# Designing a minibinder for a KTSC domain-containing protein

The target is a KTSC domain-containing protein from Chitinophagaceae, or possibly a single domain of it.

Target sequence: MKKYNSGAPTGVISYQYGAGYISILFEGGHTYTYTYQSAGKVHVEQMKRLADAQKGLNTYINQHHPVFAEKR

Starting binder, 74 residues: MSETERKRIIAIIKILAELAKRNPKNKELIRLIEAAVPIFDRRYVEDDEVTEALLELMDVINEIKEELEKEANQ

Backbone model:
């Protein structure tokens, strides 16, 4: 996973993505996986963009409530 | 889908983006436009050009929502 370092307080620690998904490790120790099937392609692709930009990812998730496919 | 269909769908999405830009303080309209995004997304999931247009629309929507949130805190 890649570290997520926004420079502000955030609940996101790290992330990893591939074709059709993004997995995000949150503070609290759980990893949530969002897929095209569960969250839709627009949300997954936007979360990838925000994750790489290291800004706004947790805010986006809290505003849009994308549906995760898996919580570990 | 045909190239003609793709161009029509992208044009509709761009019209929605323009409508949002012209009415940024109309919260109800912005909510309705945002609700259309998952409908287009699901129906045209295989078309990367439609997805790109939807991402641009979401950028417009998110920028408007951020501005509305900033004004609410004044």
């Amino acid at each position: 996973m890649k570290k997520y370092n926004s420079g502000a307080p955030t609940g996101v620690i790290s992330y990893q993505y591939g074709a059709g998904y993004i997995s995000i490790l949150f503070e609290g120790g759980h990893t949530y996986t969002y897929t095209y099937q569960s969250a839709g392609k627009v949300h997954v692709e936007q979360m990838k963009r925000l994750a790489d930009a290291q800004k706004g990812l947790n805010t986006y998730i809290n505003q849009h409530h994308p549906v995760f496919a898996e919580k570990r | 889908m045909s190239e003609t269909e793709r161009k029509r769908i992208i044009a509709i999405i761009k019209i929605l983006a323009e409508l949002a830009k012209r009415n940024p303080k109309n919260k109800e309209l912005i909510r309705l436009i945002e609700a259309a995004v998952p409908i287009f997304d699901r129906r045209y999931v295989e078309d990367d050009e439609v997805t790109e247009a939807l991402l641009e629309l979401m950028d417009v929507i998110n920028e408007i929502k951020e501005e509305l949130e900033k004004e609410a805190n004044q």

The target's site is mostly helical. One stretch includes K41, V42, E45, Q46 and R49, and another includes T59, Y60, Q63 and H64. The binder faces them with helix 2, helix 3 and the loop between.

All complexes here are modelled, and all outcomes are predictions rather than measurements. Each design makes one swap in the current lead, the best binder so far.

## 1. L to Y at position 54

Does L to Y at position 54 reduce the binder's affinity for the target? Yes, predicted affinity falls sharply. Binder L54, on helix 3, rests against target V42. With tyrosine, the binder has no reliable placement, perhaps because the larger ring does not fit.

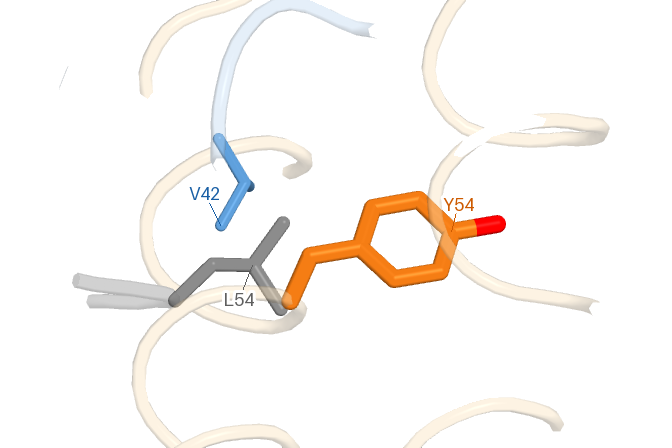
L to Y at position 54 beside target V42, with the old side chain gray, the new one orange and the target blue. Here and below, any dashes link polar atoms that lie close in one sampled model; the text counts only contacts that most of the models share.

## 2. L to K at position 55

What does L to K at position 55 do to the strength of the complex? It is predicted to weaken it greatly. Binder L55 lies against target V42, E45 and Q46, and lysine leaves the binding arrangement uncertain. Any attraction to target E45 apparently cannot replace leucine's nonpolar packing.

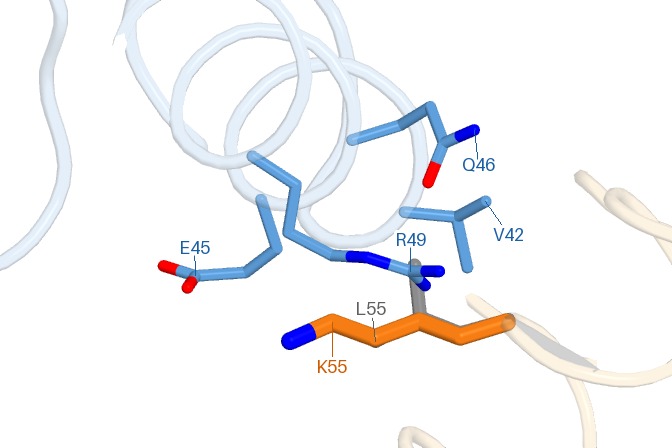
L to K at position 55, overlaid on the earlier pose, with target V42, E45, Q46 and R49.

## 3. L to F at position 55

Could L to F at position 55 weaken the interaction? Yes, it is expected to weaken it severely. Phenylalanine keeps the side chain near target V42 nonpolar, yet no convincing complex forms. This suggests that leucine's size and shape matter along with its hydrophobicity.

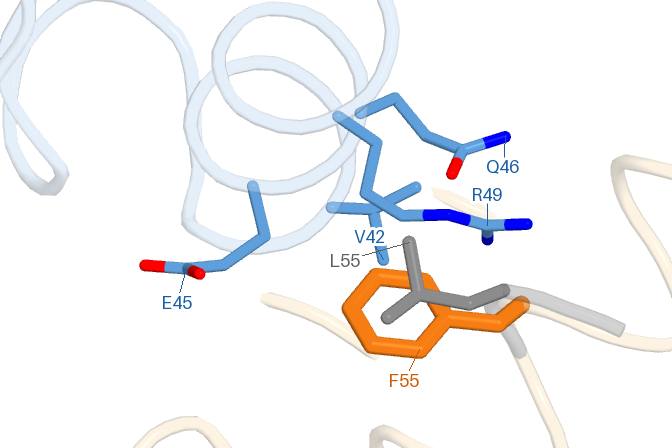
L to F at position 55, with target V42, E45, Q46 and R49.

## 4. D to Q at position 59

Does D to Q at position 59 leave the target more firmly bound? No, far less firmly in the prediction. Binder D59, on helix 3, hydrogen-bonds to target Q46 and forms a salt bridge with target R49. Glutamine is longer and neutral, and either difference might explain why the binder can no longer be placed reliably.

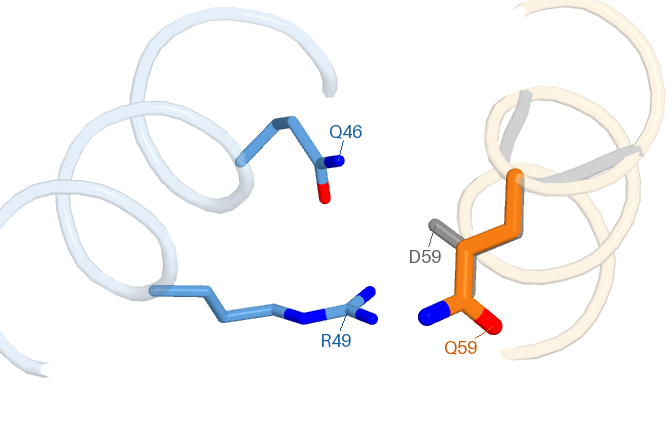
D to Q at position 59, overlaid on the earlier pose, with target Q46 and R49.

## 5. T to W at position 51

Suppose we swap T to W at position 51: is that an upgrade for binding? No, it is a large predicted downgrade. Binder T51, on helix 3, both touches and hydrogen-bonds to target K41. Tryptophan replaces its hydroxyl with bulk that may crowd this spot, and the docking becomes uncertain.

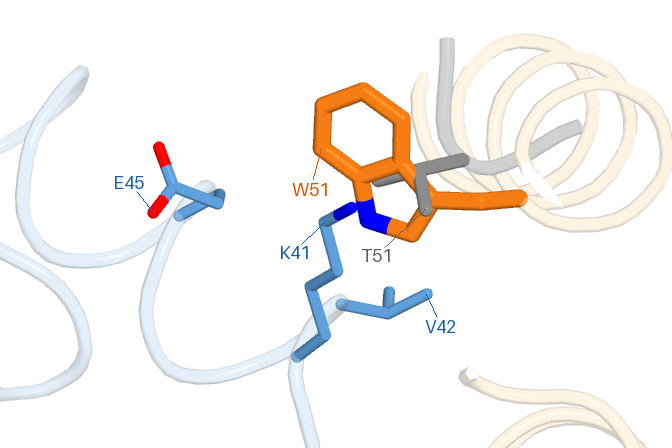
T to W at position 51, with target K41, V42 and E45.

## 6. T to Q at position 51

How would T to Q at position 51 change the binder's engagement with the target? It weakens the modelled engagement. Glutamine still touches target K41, but the hydrogen bond disappears, as does binder D48's salt bridge to that lysine. New contacts from binder M58 to target V42, and binder K65 to target Q63 and H64, apparently do not compensate.

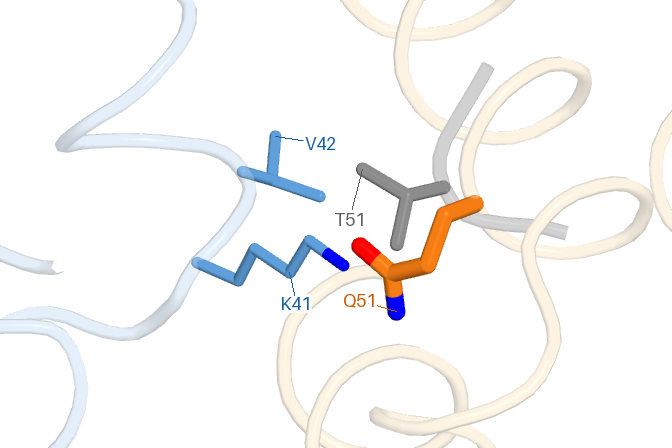
T to Q at position 51, with target K41 and V42.

## 7. D to I at position 41

Does D to I at position 41 reduce affinity? Yes, computed affinity drops steeply. Binder D41, on helix 2, sits against target K41 and V42 and hydrogen-bonds to their backbone. Isoleucine's side chain cannot make those bonds, a likely reason that no dependable complex emerges.

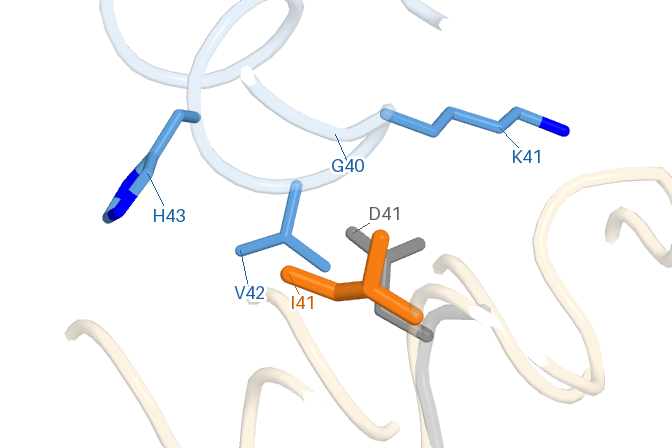
D to I at position 41, overlaid on the earlier pose, with target G40, K41, V42 and H43.

## 8. T to V at position 51

What does T to V at position 51 do to the complex? The prediction is a much weaker one, with the binder's position unresolved. Valine nearly matches threonine in shape but has a methyl in place of the hydroxyl. That points to the hydrogen bond with target K41 as the important feature.

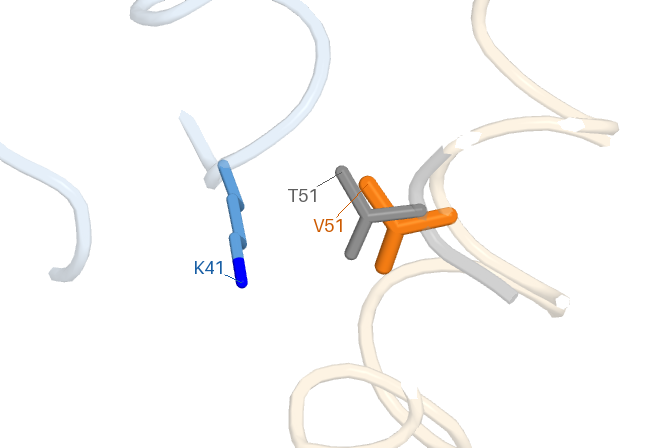
T to V at position 51, with target K41.

## 9. L to D at position 54

Could L to D at position 54 weaken the interaction? Yes, a large loss is predicted. Aspartate puts a charge where leucine meets nonpolar target V42, and the binder finds no settled placement. Together with the tyrosine result, this suggests a need for a medium-sized hydrophobic residue.

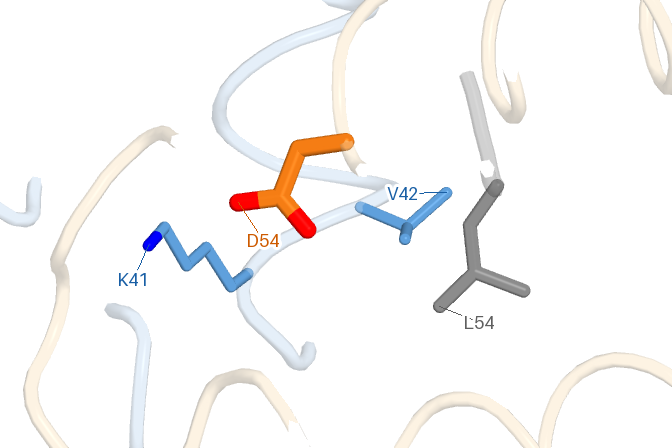
L to D at position 54, overlaid on the earlier pose, with target K41 and V42.

## 10. K to L at position 65

Is the target held more firmly after K to L at position 65? Yes, the prediction is a firmer hold. On helix 3, binder K65 only grazes target H64, while leucine brushes both Q63 and H64. Binder M58 also gains packing against target Y60 and H64, so the benefit may be indirect. This design becomes the current lead.

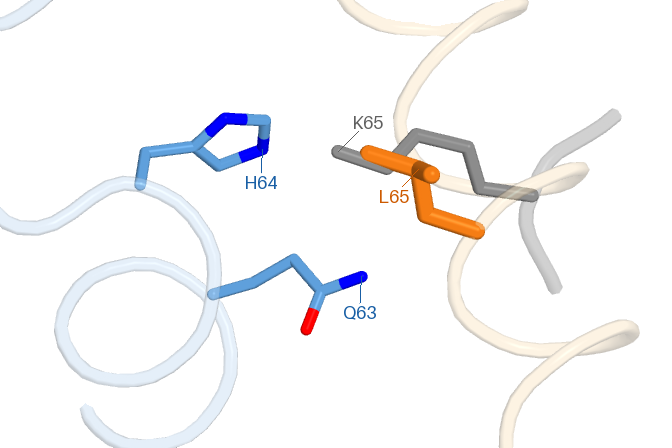
K to L at position 65, with target Q63 and H64.

## 11. N to F at position 62

Suppose we swap N to F at position 62: is that an upgrade? Yes, binding is predicted to improve. Binder N62, on helix 3, hydrogen-bonds to target H64, whereas phenylalanine settles against target L50, T59 and Y60. Covering this largely nonpolar patch seems worth more than the lost bond. F62 joins L65 in the current lead.

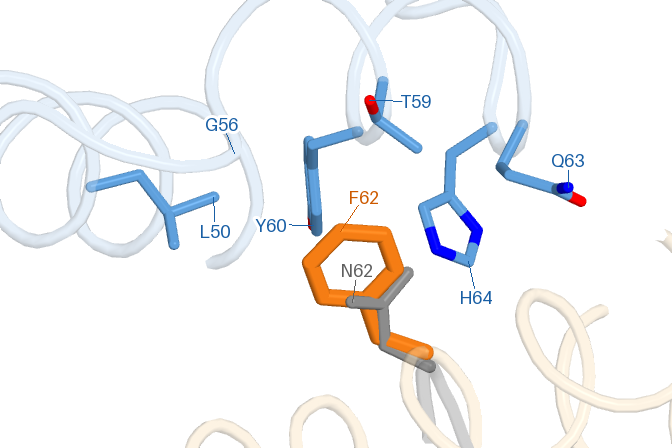
N to F at position 62, with target L50, T59, Y60 and H64 among the residues shown.

## 12. R to I at position 8

How would R to I at position 8 change engagement? Modelled engagement becomes much weaker. Neither residue makes a steady target contact from this spot on binder helix 1, so the contacts do not explain the loss.

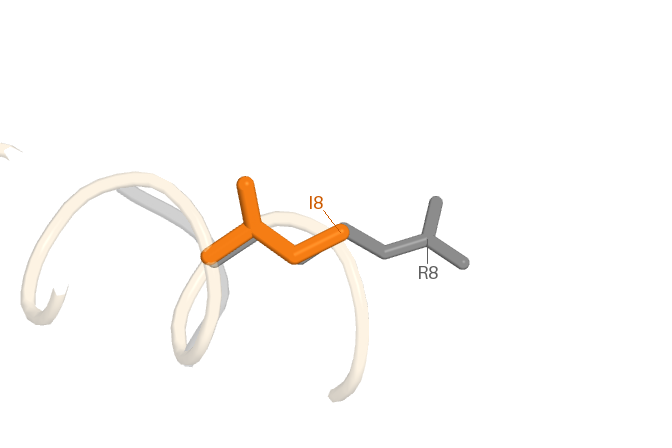
R to I at position 8, with no target residue close enough to draw.

## 13. F to Y at position 62

Does F to Y at position 62 reduce affinity? Yes, predicted affinity is far lower. The ring leaves target L50, T59 and Y60 and leans on Q63 instead. Binder R31 loses its hydrogen bond to the target Q63 backbone, and binder E66 its contact with target T59. The added hydroxyl may fit poorly where phenylalanine sits.

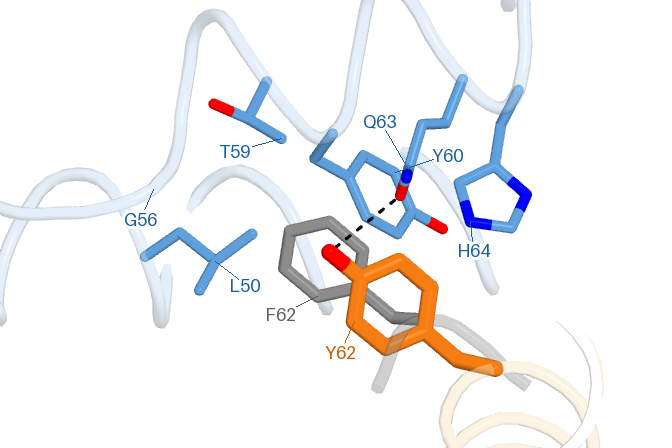
F to Y at position 62, with target L50, T59, Y60 and Q63 among the residues shown.

## 14. V to K at position 45

What does V to K at position 45 do to the strength of the complex? It is predicted to strengthen it. This binder loop residue keeps its backbone hydrogen bond to target K41 but stops packing against it.

Elsewhere, binder E34 gains packing with target H64, and binder F62 gains packing and a backbone hydrogen bond with target Q63. Binder F62 and E66 let go of target L50 and T59, respectively. The gain may therefore reflect a shift in how the binder sits. K45 is carried into the current lead.

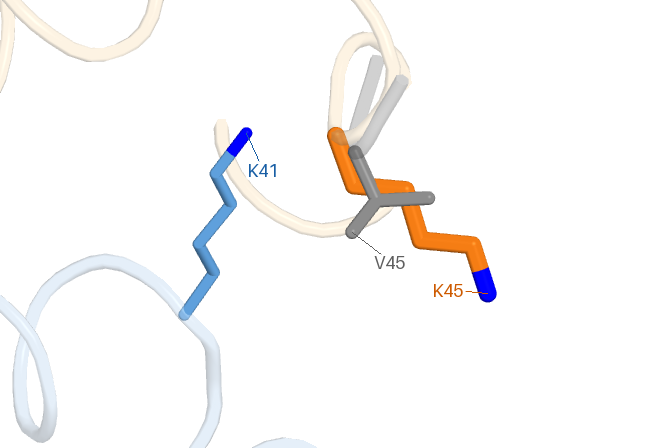
V to K at position 45, with target K41.

## 15. K to S at position 45

Could K to S at position 45 weaken the interaction? Yes, weaker binding is expected. Serine keeps the backbone bond to target K41, but the distant changes seen with lysine all reverse, including binder F62's contacts with target Q63. This supports the idea that lysine helps through the binder's overall seating.

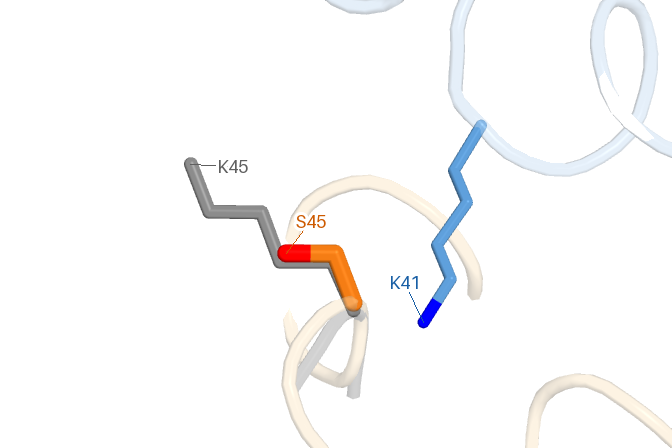
K to S at position 45, with target K41.

## 16. K to R at position 14

Does K to R at position 14 leave the target more firmly bound? No, about as firmly in the prediction. The swap preserves a positive charge on binder helix 1, and neither residue has a lasting target contact. The current lead keeps K14.

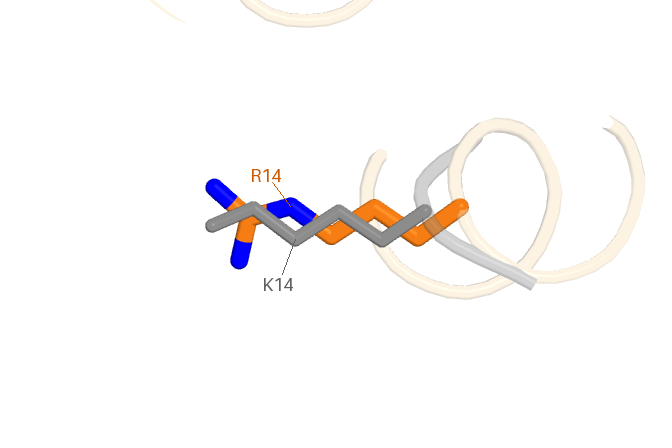
K to R at position 14, with no target residue close enough to draw.

## 17. F to G at position 62

Would F to G at position 62 be an upgrade for binding? No, it is a major predicted downgrade. Binder F62 lies against target G56, T59, Y60 and Q63, while glycine hardly reaches Q63. Binder L65 also loses its packing against that residue. Removing the ring probably leaves the patch uncovered, and glycine may loosen the helix too.

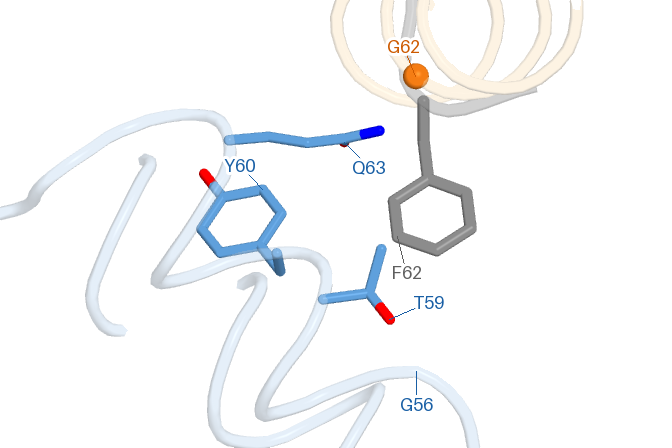
F to G at position 62, with target G56, T59, Y60 and Q63.

## 18. E to N at position 34

How would E to N at position 34 change engagement? It greatly weakens the computed engagement. On binder helix 2, asparagine keeps glutamate's hydrogen bond to target H64 but loses the packing, and binder R31 no longer bonds to the target Q63 backbone. Glutamate's reach, its charge or both may be needed.

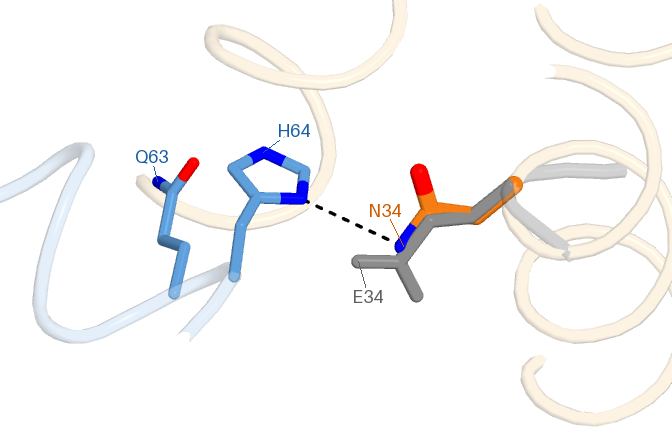
E to N at position 34, with target Q63 and H64.

## 19. R to I at position 8

Does R to I at position 8 reduce affinity now that the binder carries K45? Yes, predicted affinity again falls sharply. Position 8 still makes no steady target contact. Binder F62 regains target L50, while target Q63 loses its hydrogen bond with binder F62 and its packing with binder L65. An effect on the binder's fold is possible, but the contacts do not establish a cause.

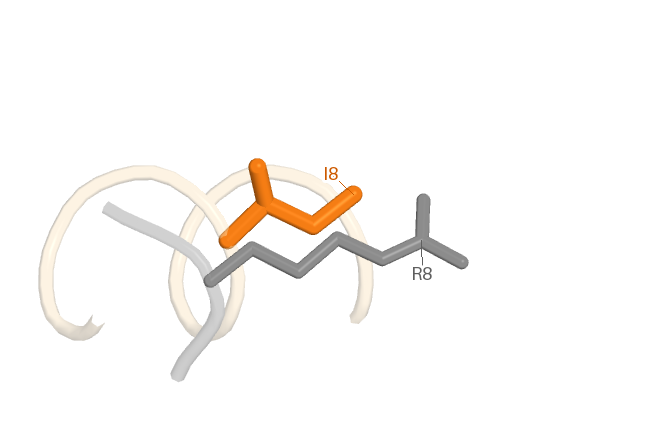
R to I at position 8, with no target residue near enough to show.

## The best design

The best design is number 14, which combines K to L at position 65, N to F at position 62 and V to K at position 45. It is predicted to bind far better than the start, with a confidently modelled interface.

Final binder: MSETERKRIIAIIKILAELAKRNPKNKELIRLIEAAVPIFDRRYKEDDEVTEALLELMDVIFEILEELEKEANQ

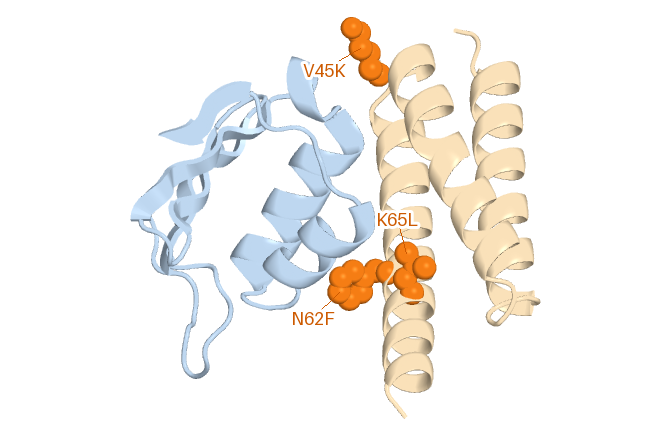
The whole final complex, with the target pale blue, the binder pale orange and the side chains that differ from the start as orange spheres.

## What this target wants from a binder

Around target K41, the predictions favor precisely placed polar groups: binder D41 bonding to the target backbone, T51 offering a hydroxyl on a small side chain, and D48 forming a salt bridge. At binder position 45, lysine does better than valine or serine, probably indirectly.

Against target V42, they favor aliphatic side chains, with leucine at binder positions 54 and 55 and the untested V37 alongside. Near target Q46 and R49, they favor keeping binder D59. In the final model it bonds to target Q46, while binder E52 supplies the salt bridge to target R49.

Across target T59, Y60, Q63 and H64, they favor phenylalanine at binder position 62, leucine at 65 and glutamate at 34. Binder M58 and R31 add contacts there, though neither is tested by a swap.

The predictions argue against charged or aromatic replacements for binder L54 and L55, against giving up the hydrogen bonds of binder D41 and T51, and against tyrosine or glycine at position 62. They also disfavor isoleucine in place of binder R8, a reminder that a residue away from the interface is not always free to change.